User: A lysine sits on a loop of an archaeal peptidase A2 domain-containing protein, beside an arginine and close to a stretch of strands. That is the site for this 89-residue helical minibinder.

Target: MILIDVNLWNEVKKEYELFEALVDTGSSYCVIEKSIADALGLDANGILHLWQMGEPLNVPLTGLRCRYRKKEYAVDGLIVEIRGSYKRPMLSEEECTRPESPHPLTNRVIIGKTFLDKLSKEEYTKLFER

Starting binder: SDKELFRRVKRKYIYALSKADDDDLKDVLKKLLKFARKLEKLKSFFSKKDRKLIKNAVKILEKNINNPKKLNKIVDDYLYPVQDAIRAQ

Predicted complex (target, then binder):
Amino acid sequence: MILIDVNLWNEVKKEYELFEALVDTGSSYCVIEKSIADALGLDANGILHLWQMGEPLNVPLTGLRCRYRKKEYAVDGLIVEIRGSYKRPMLSEEECTRPESPHPLTNRVIIGKTFLDKLSKEEYTKLFER
Amino acid sequence: SDKELFRRVKRKYIYALSKADDDDLKDVLKKLLKFARKLEKLKSFFSKKDRKLIKNAVKILEKNINNPKKLNKIVDDYLYPVQDAIRAQ
């Protein structure tokens, strides 16, 4: 399991906020949980029409402004609802001093191919060197 | 516990490094030096290779903290690799 730290632009606050994100090479899109998208002030700018488990599924698309290791990226992401998840979406300096939950993983921000394909070969390879 | 200390230092290091382009780079790097020194003391969490990496990062920061021409290269060559080592734990 590969976790990276990315800054996402918050349109409400007009600042970047740090998120722990799961890298998923099997996902064509980045994915962001609905409550996080709302907190960042993200609006849907399209719809992805999927067919899943024998049912149509229409998933809002949004643009994410990401910053990763001094570079900025504009990537497409899916806004999804994830029920039952209460993990915090952001890291702040104050939160860095708090005791962690025994379940620190968050699948509320997923980094998929819309971001990964923008990395150089060297940058991409470094994600998996460990 | 050492495990809790490691998690806190890890988060502080990652957060501070994420601000390298937003704030005065020297001030950010002073924070990172403080945290890297703490990581250096937490030897049990790191391989021999990663301990050397952390030790080298501390040395290069100490030597160059007042040399603004070298600070961006230090971030690229030493501090992001230390972050990778922290994340691997």

How do the two meet?

Advisor: All structures and outcomes here come from computation, not measurement. That lysine is the target's K70, next to R69. The binder's fourth helix faces this pair and reaches the target's D5 and E20, while its first helix lies against L18. Each step makes swaps in the parent, the best binder so far.

User: Start with K to A at position 12, K to E at 31, N to D at 66 and Q to K at 83. Does the variant hold the target more tightly?

Advisor: Seemingly not; its predicted grip loosens greatly, and no reliable pose emerges. The binder's K12 had rested on the target's T97. A lysine at 83 might be repelled by the target's nearby R69, but any of the swaps could be responsible.

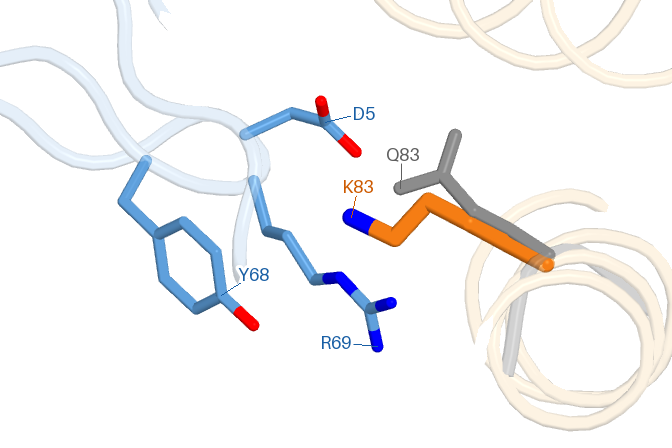
Q to K at position 83, overlaid on the parent's pose near the target's D5, Y68 and R69, with the old side chain gray, the new one orange and target residues blue. Only one of the repeated predictions is pictured each time, with dashes for its possible hydrogen bonds; only those that persist from model to model count as bonds in the text.

User: Rate Y to I at position 15 with N to A at 72.

Advisor: Harmful, most likely, with an uncertain pose. In the parent, Y15 lies across the target's L18, L91, S92 and E93, while N72 only grazes its K70. Isoleucine may be too short to replace that broad ring.

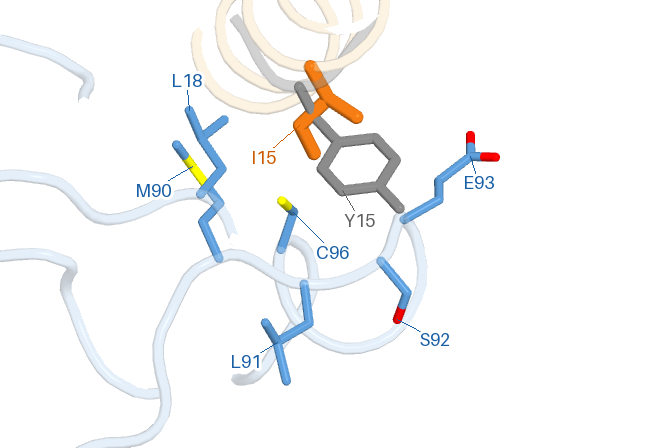
Y to I at position 15, near the target's L18, L91, S92 and E93.

User: Do R to K at position 11, K to R at 12, I to Y at 14 and D to S at 21 help or hurt?

Advisor: They hurt badly in the prediction, which finds no dependable placement. All four replace contact residues: R11 pairs with the target's E100, and the others touch its T97, D5 and K70 respectively. The cause can't be narrowed down.

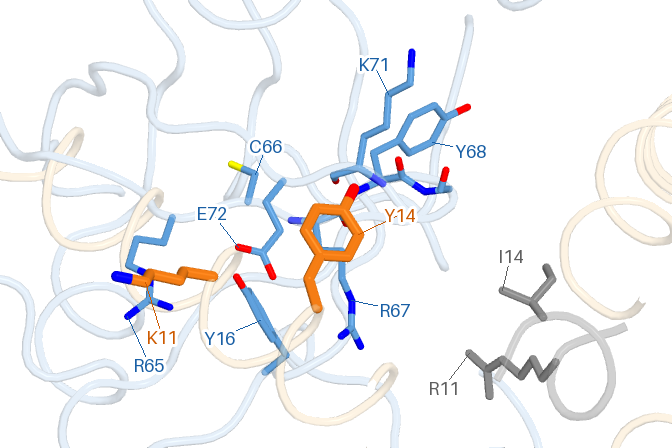
R to K at position 11 and I to Y at 14, overlaid on the parent's pose, with the target's Y16, R67 and R69.

User: What's the binding outcome of A to V at position 16 with Q to H at 83?

Advisor: A predicted improvement, making this the new parent. Where the glutamine only brushed the target's D5 and R69, H83 hydrogen-bonds to both, as a ring with donor and acceptor nitrogens can. V16 makes no lasting contact but might alter the first helix's seating: the binder's S18 and K19 gain hydrogen bonds to the target's N7. Neither swap can claim the credit alone.

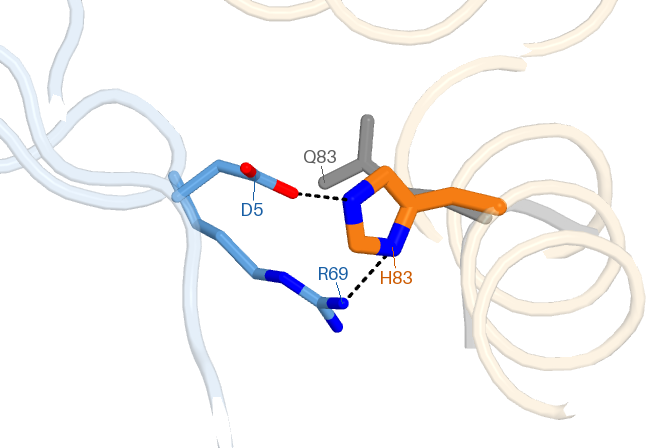
Q to H at position 83, with the target's D5 and R69.

User: Does the binder hold tighter with E to S at position 4 and D to V at 22?

Advisor: Seemingly not; the modelled grip loosens. Position 4 hardly touches the target either way. V22 gains contact with the target's Y16, but the binder's K19 loses its hydrogen bonds to N7 and the Y16 backbone, and Y15 leaves the target's L91. Those losses may outweigh the gains, which include new bonds from the binder's D21.

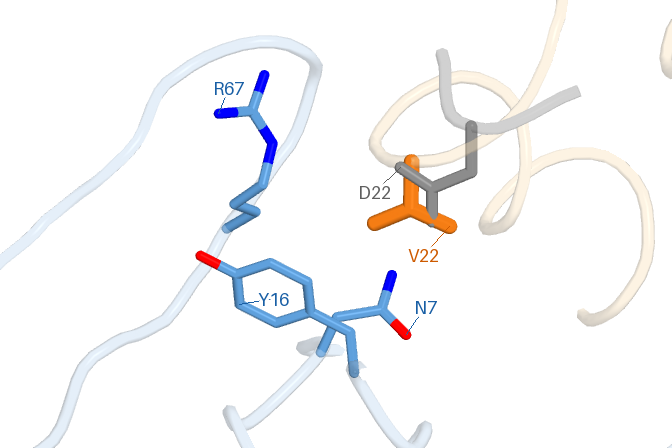
D to V at position 22, near the target's N7, Y16 and R67.

User: Rate R to K at position 8 with Y to M at 80.

Advisor: Very harmful, most likely; the model cannot place the binder with confidence. R8 is peripheral, whereas Y80 rests against the target's R69. Aromatic rings stack well on arginine, so losing the ring is the likelier cause.

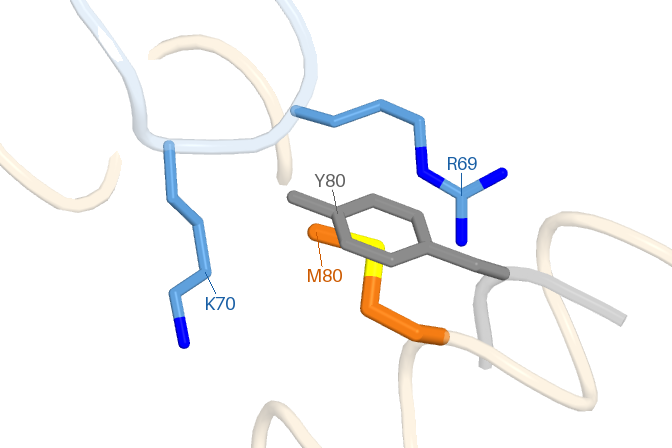
Y to M at position 80, beside the target's R69 and K70.

User: Do R to E at position 8 and D to E at 76 help or hurt?

Advisor: They help, by prediction, and both carry forward. Oddly, neither glutamate keeps a steady contact, and position 76 loses its salt bridge to the target's K70. Elsewhere the binder's D21 pairs with the target's R67, A20 meets K70, and K19 settles against N7. The benefit may be indirect, perhaps from a more negative binder facing a basic loop.

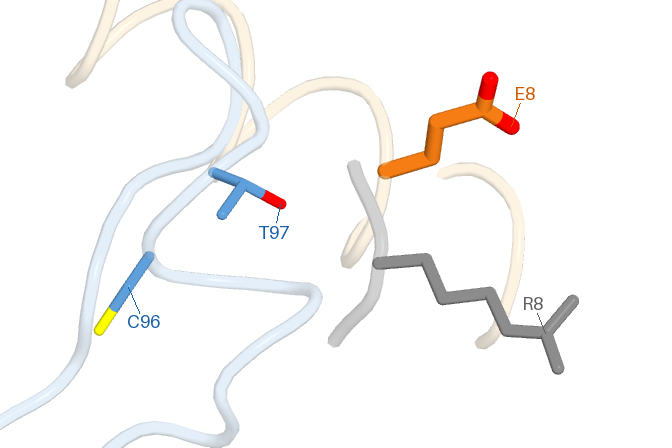
R to E at position 8, near the target's C96 and T97.

User: What comes of Y to A at position 15, D to S at 50, Y to I at 80 and R to Y at 87?

Advisor: A large reduction in predicted binding, with no trustworthy pose. The binder gives up the rings that cover the target's L18 and R69, along with the charge that pairs with its D5 and E20. Any of those losses could be costly.

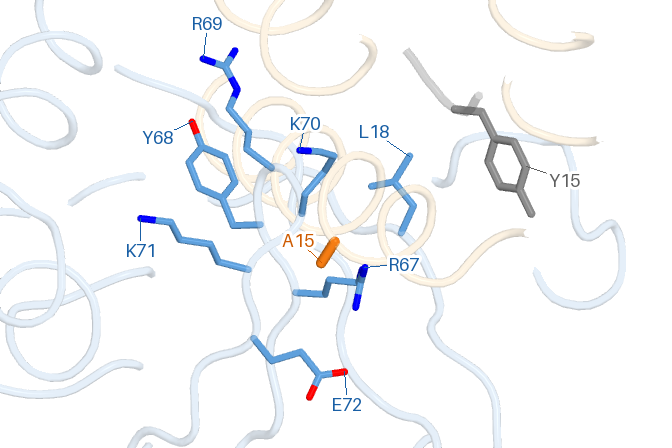
Y to A at position 15, overlaid on the parent's pose, with the target's L18 and residues R67 to E72.

User: Is the hold tighter with L to G at position 29 and E to D at 76?

Advisor: Seemingly not; the computed grip stays similar, and the parent stands. Position 29 has no stable target contact. D76 regains its salt bridge to the target's K70, but the binder's A20 and D22 lose that lysine, which looks like an exchange of partners.

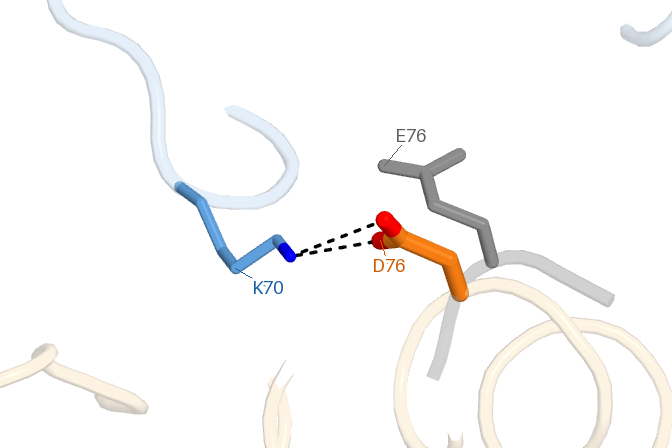
E to D at position 76, beside the target's K70.

User: Rate D to G at position 50 with R to K at 87.

Advisor: Neutral, most likely, so the parent stays. D50 has no steady partner to lose here, and K87 keeps both salt bridges to the target's D5 and E20. The pose shifts and the binder's D21 lets go of the target's R67, but either positive side chain seems to serve at 87.

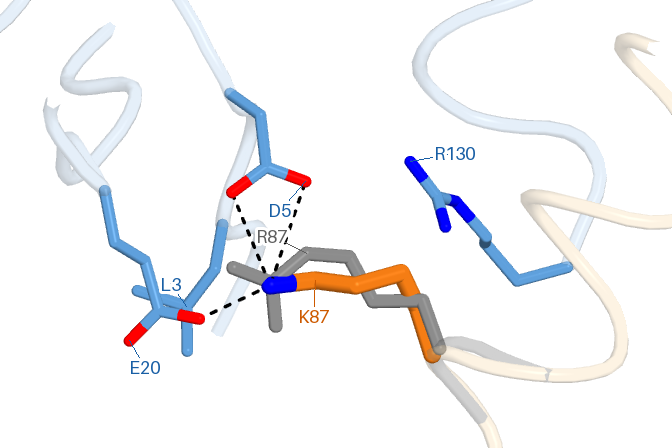
R to K at position 87, with the target's L3, D5, E20 and R130.

User: Do D to S at position 22, D to N at 84, A to E at 85 and R to L at 87 help or hurt?

Advisor: They are predicted to hurt severely, leaving the pose unresolved. Neutral side chains replace the binder's salt-bridge partners for the target's K70, R69, D5 and E20, plausibly erasing much of the charge match at once.

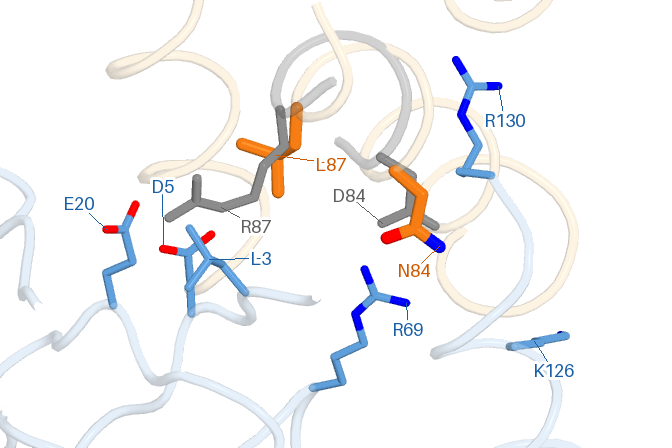
R to L at position 87 and D to N at 84, overlaid on the parent's pose near the target's D5, E20, R69 and R130.

User: What's the outcome of A to F at position 20 with D to E at 84?

Advisor: A steep predicted reduction, without a credible pose. The parent's small A20 sits against the target's K70, where phenylalanine may not fit. Glutamate keeps the charge of D84, but its extra length could misalign the salt bridge to the target's R69.

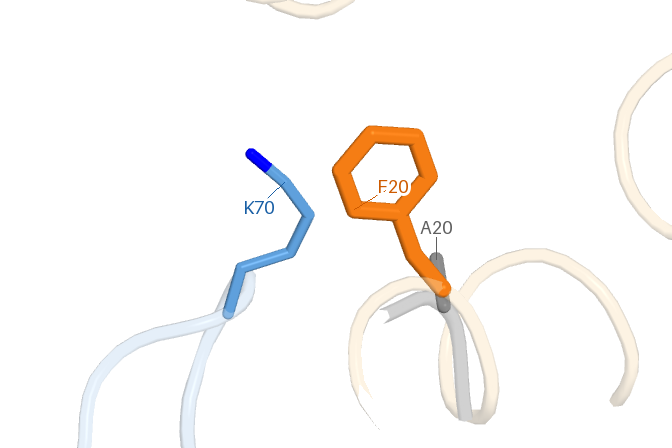
A to F at position 20, overlaid on the parent's pose beside the target's K70.

User: Does it hold more tightly with R to F at position 11 and A to L at 20?

Advisor: Seemingly not; the predicted hold weakens. F11 finds the target's C96, but L20 only skims K70, and the binder's S18 and K19 lose hydrogen bonds to the target's N7. Despite new bonds around the basic loop, bulk at 20 may displace the end of the first helix.

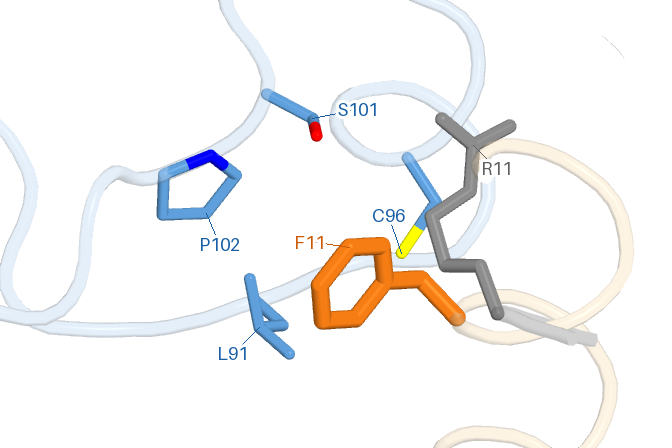
R to F at position 11, near the target's L91, C96 and P102.

User: Rate I to L at position 14 with N to G at 72.

Advisor: Strongly harmful, most likely, and the placement becomes doubtful. I14 lies against the target's D5, and leucine branches differently. Glycine removes the N72 side chain, which may cost a hydrogen bond to the target's K70 and loosen the fourth helix.

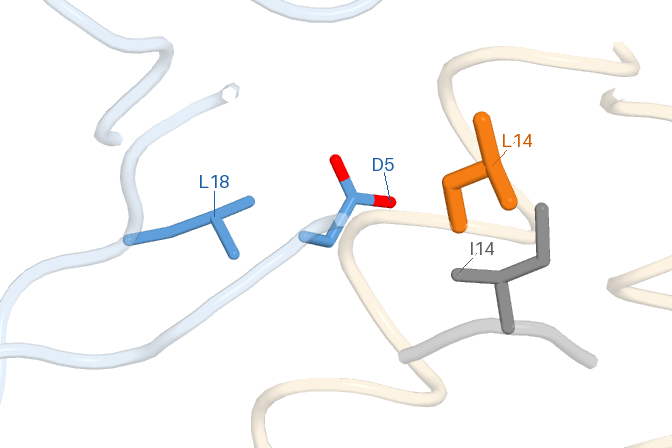
I to L at position 14, near the target's D5 and L18.

User: Do D to M at position 22, N to D at 72, E to D at 76 and H to N at 83 help or hurt?

Advisor: They help, as modelled, giving a new parent. M22 trades a salt bridge with the target's K70 for contact with its Y16 and R67, surfaces a long, flexible side chain can lie along. D72 and D76 both pair with K70, while the binder's D21, V75 and Y80 close around it. N83 gives up the histidine's hydrogen bonds. Enclosing the lysine plausibly drives the gain, though no swap is isolated.

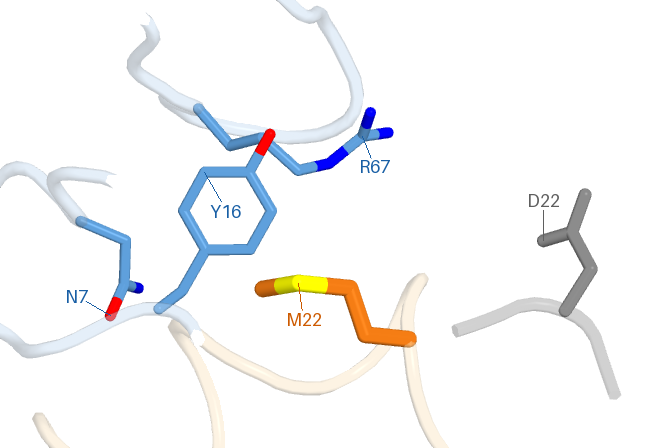
D to M at position 22, with the old binder overlaid on the new pose, near the target's N7, Y16 and R67.

User: What's the binding outcome of Y to R at position 80 with A to I at 85?

Advisor: A major predicted reduction, with no convincing pose. Arginine replaces the ring against the target's R69 and K70, probably setting like charges together. A85 only brushes the target's R130, though isoleucine's bulk could also matter.

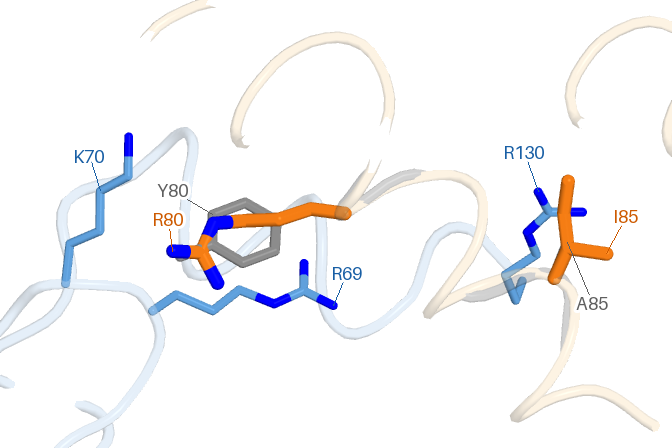
Y to R at position 80 and A to I at 85, overlaid on the parent's pose near the target's R69, K70 and R130.

User: Does D to S at position 72 with N to H at 83 tighten the hold?

Advisor: Seemingly not; the computed grip slackens. H83 restores hydrogen bonds to the target's D5 and R69. However, S72 offers K70 only a hydrogen bond in place of a salt bridge, and the binder's V75 loses that lysine. The charge at 72 appears to be worth more than the bonds at 83.

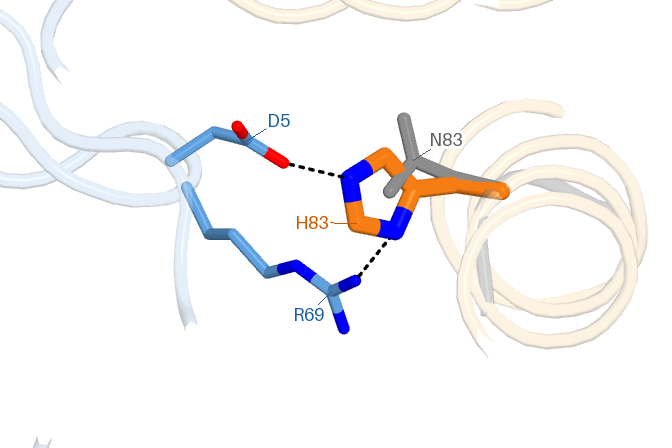
N to H at position 83, with the old binder overlaid on the new pose, beside the target's D5 and R69.

User: Rate D to S at position 76 with Y to F at 80.

Advisor: Very harmful, most likely. F80 still covers the target's R69 and K70, but S76 hardly reaches K70, and the binder's K19 loses close contact with the target's N7. The lost acid is a suspect, yet an earlier parent managed without that salt bridge, so the missing tyrosine hydroxyl may matter too.

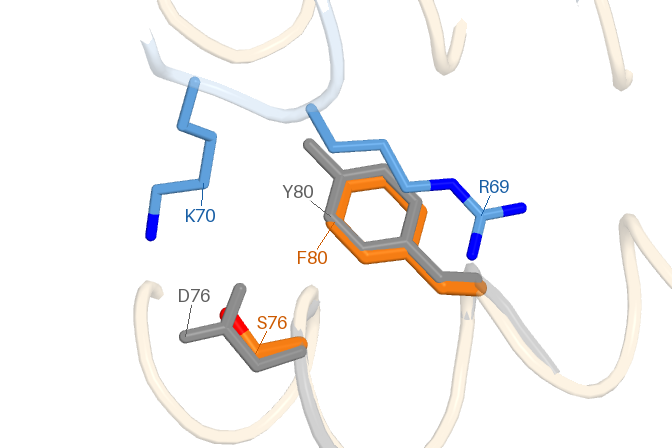
Y to F at position 80 and D to S at 76, with the old binder overlaid on the new pose, beside the target's R69 and K70.

User: Do I to N at position 14, S to P at 18, D to E at 21 and D to P at 84 help or hurt?

Advisor: They hurt greatly in the prediction, and no firm pose remains. Prolines tend to disrupt helices, and these replace S18, which bonds to the target's N7, and D84, which pairs with its R69. The other swaps may disturb contacts with the target's D5 and R67.

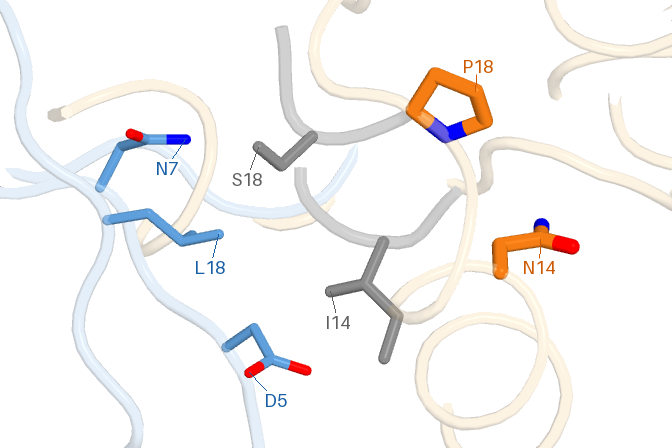
S to P at position 18 and I to N at 14, overlaid on the parent's pose near the target's D5, N7 and L18.

User: Which design comes out best?

Advisor: The parent from step 15, predicted to bind far better than the start, with a confidently modelled interface. It carries E8, V16, M22, D72 and N83, with position 76 back at aspartate.

Final binder: SDKELFREVKRKYIYVLSKADMDDLKDVLKKLLKFARKLEKLKSFFSKKDRKLIKNAVKILEKNINNPKKLDKIVDDYLYPVNDAIRAQ

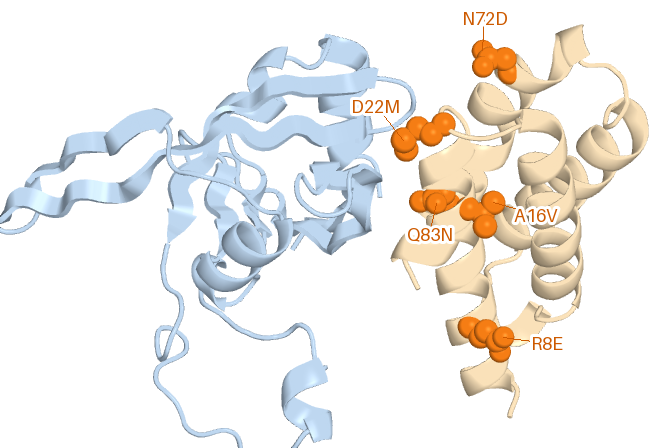
The final complex, with the target pale blue, the binder pale orange and side chains that differ from the start as orange spheres.

User: So what does this target want from a binder?

Advisor: The predictions favor acids around its basic patch: the binder's D72 and D76 for the target's K70, D84 for R69, and D21 for R67. Tyrosine at binder position 80 covers R69 and K70, and a positive side chain at 87, arginine or lysine, meets the target's D5 and E20.

On the first helix, they favor I14 against the target's D5, Y15 on its L18, and the polar S18 and K19 bonding to its N7. In the following loop, methionine at 22 lies on the target's Y16 and R67.

They disfavor bulk at binder position 20, replacing either tyrosine, stripping away the paired charges, positive charge facing the basic loop, and proline in the contact helices. Because every step combines swaps, each single-position preference remains an inference.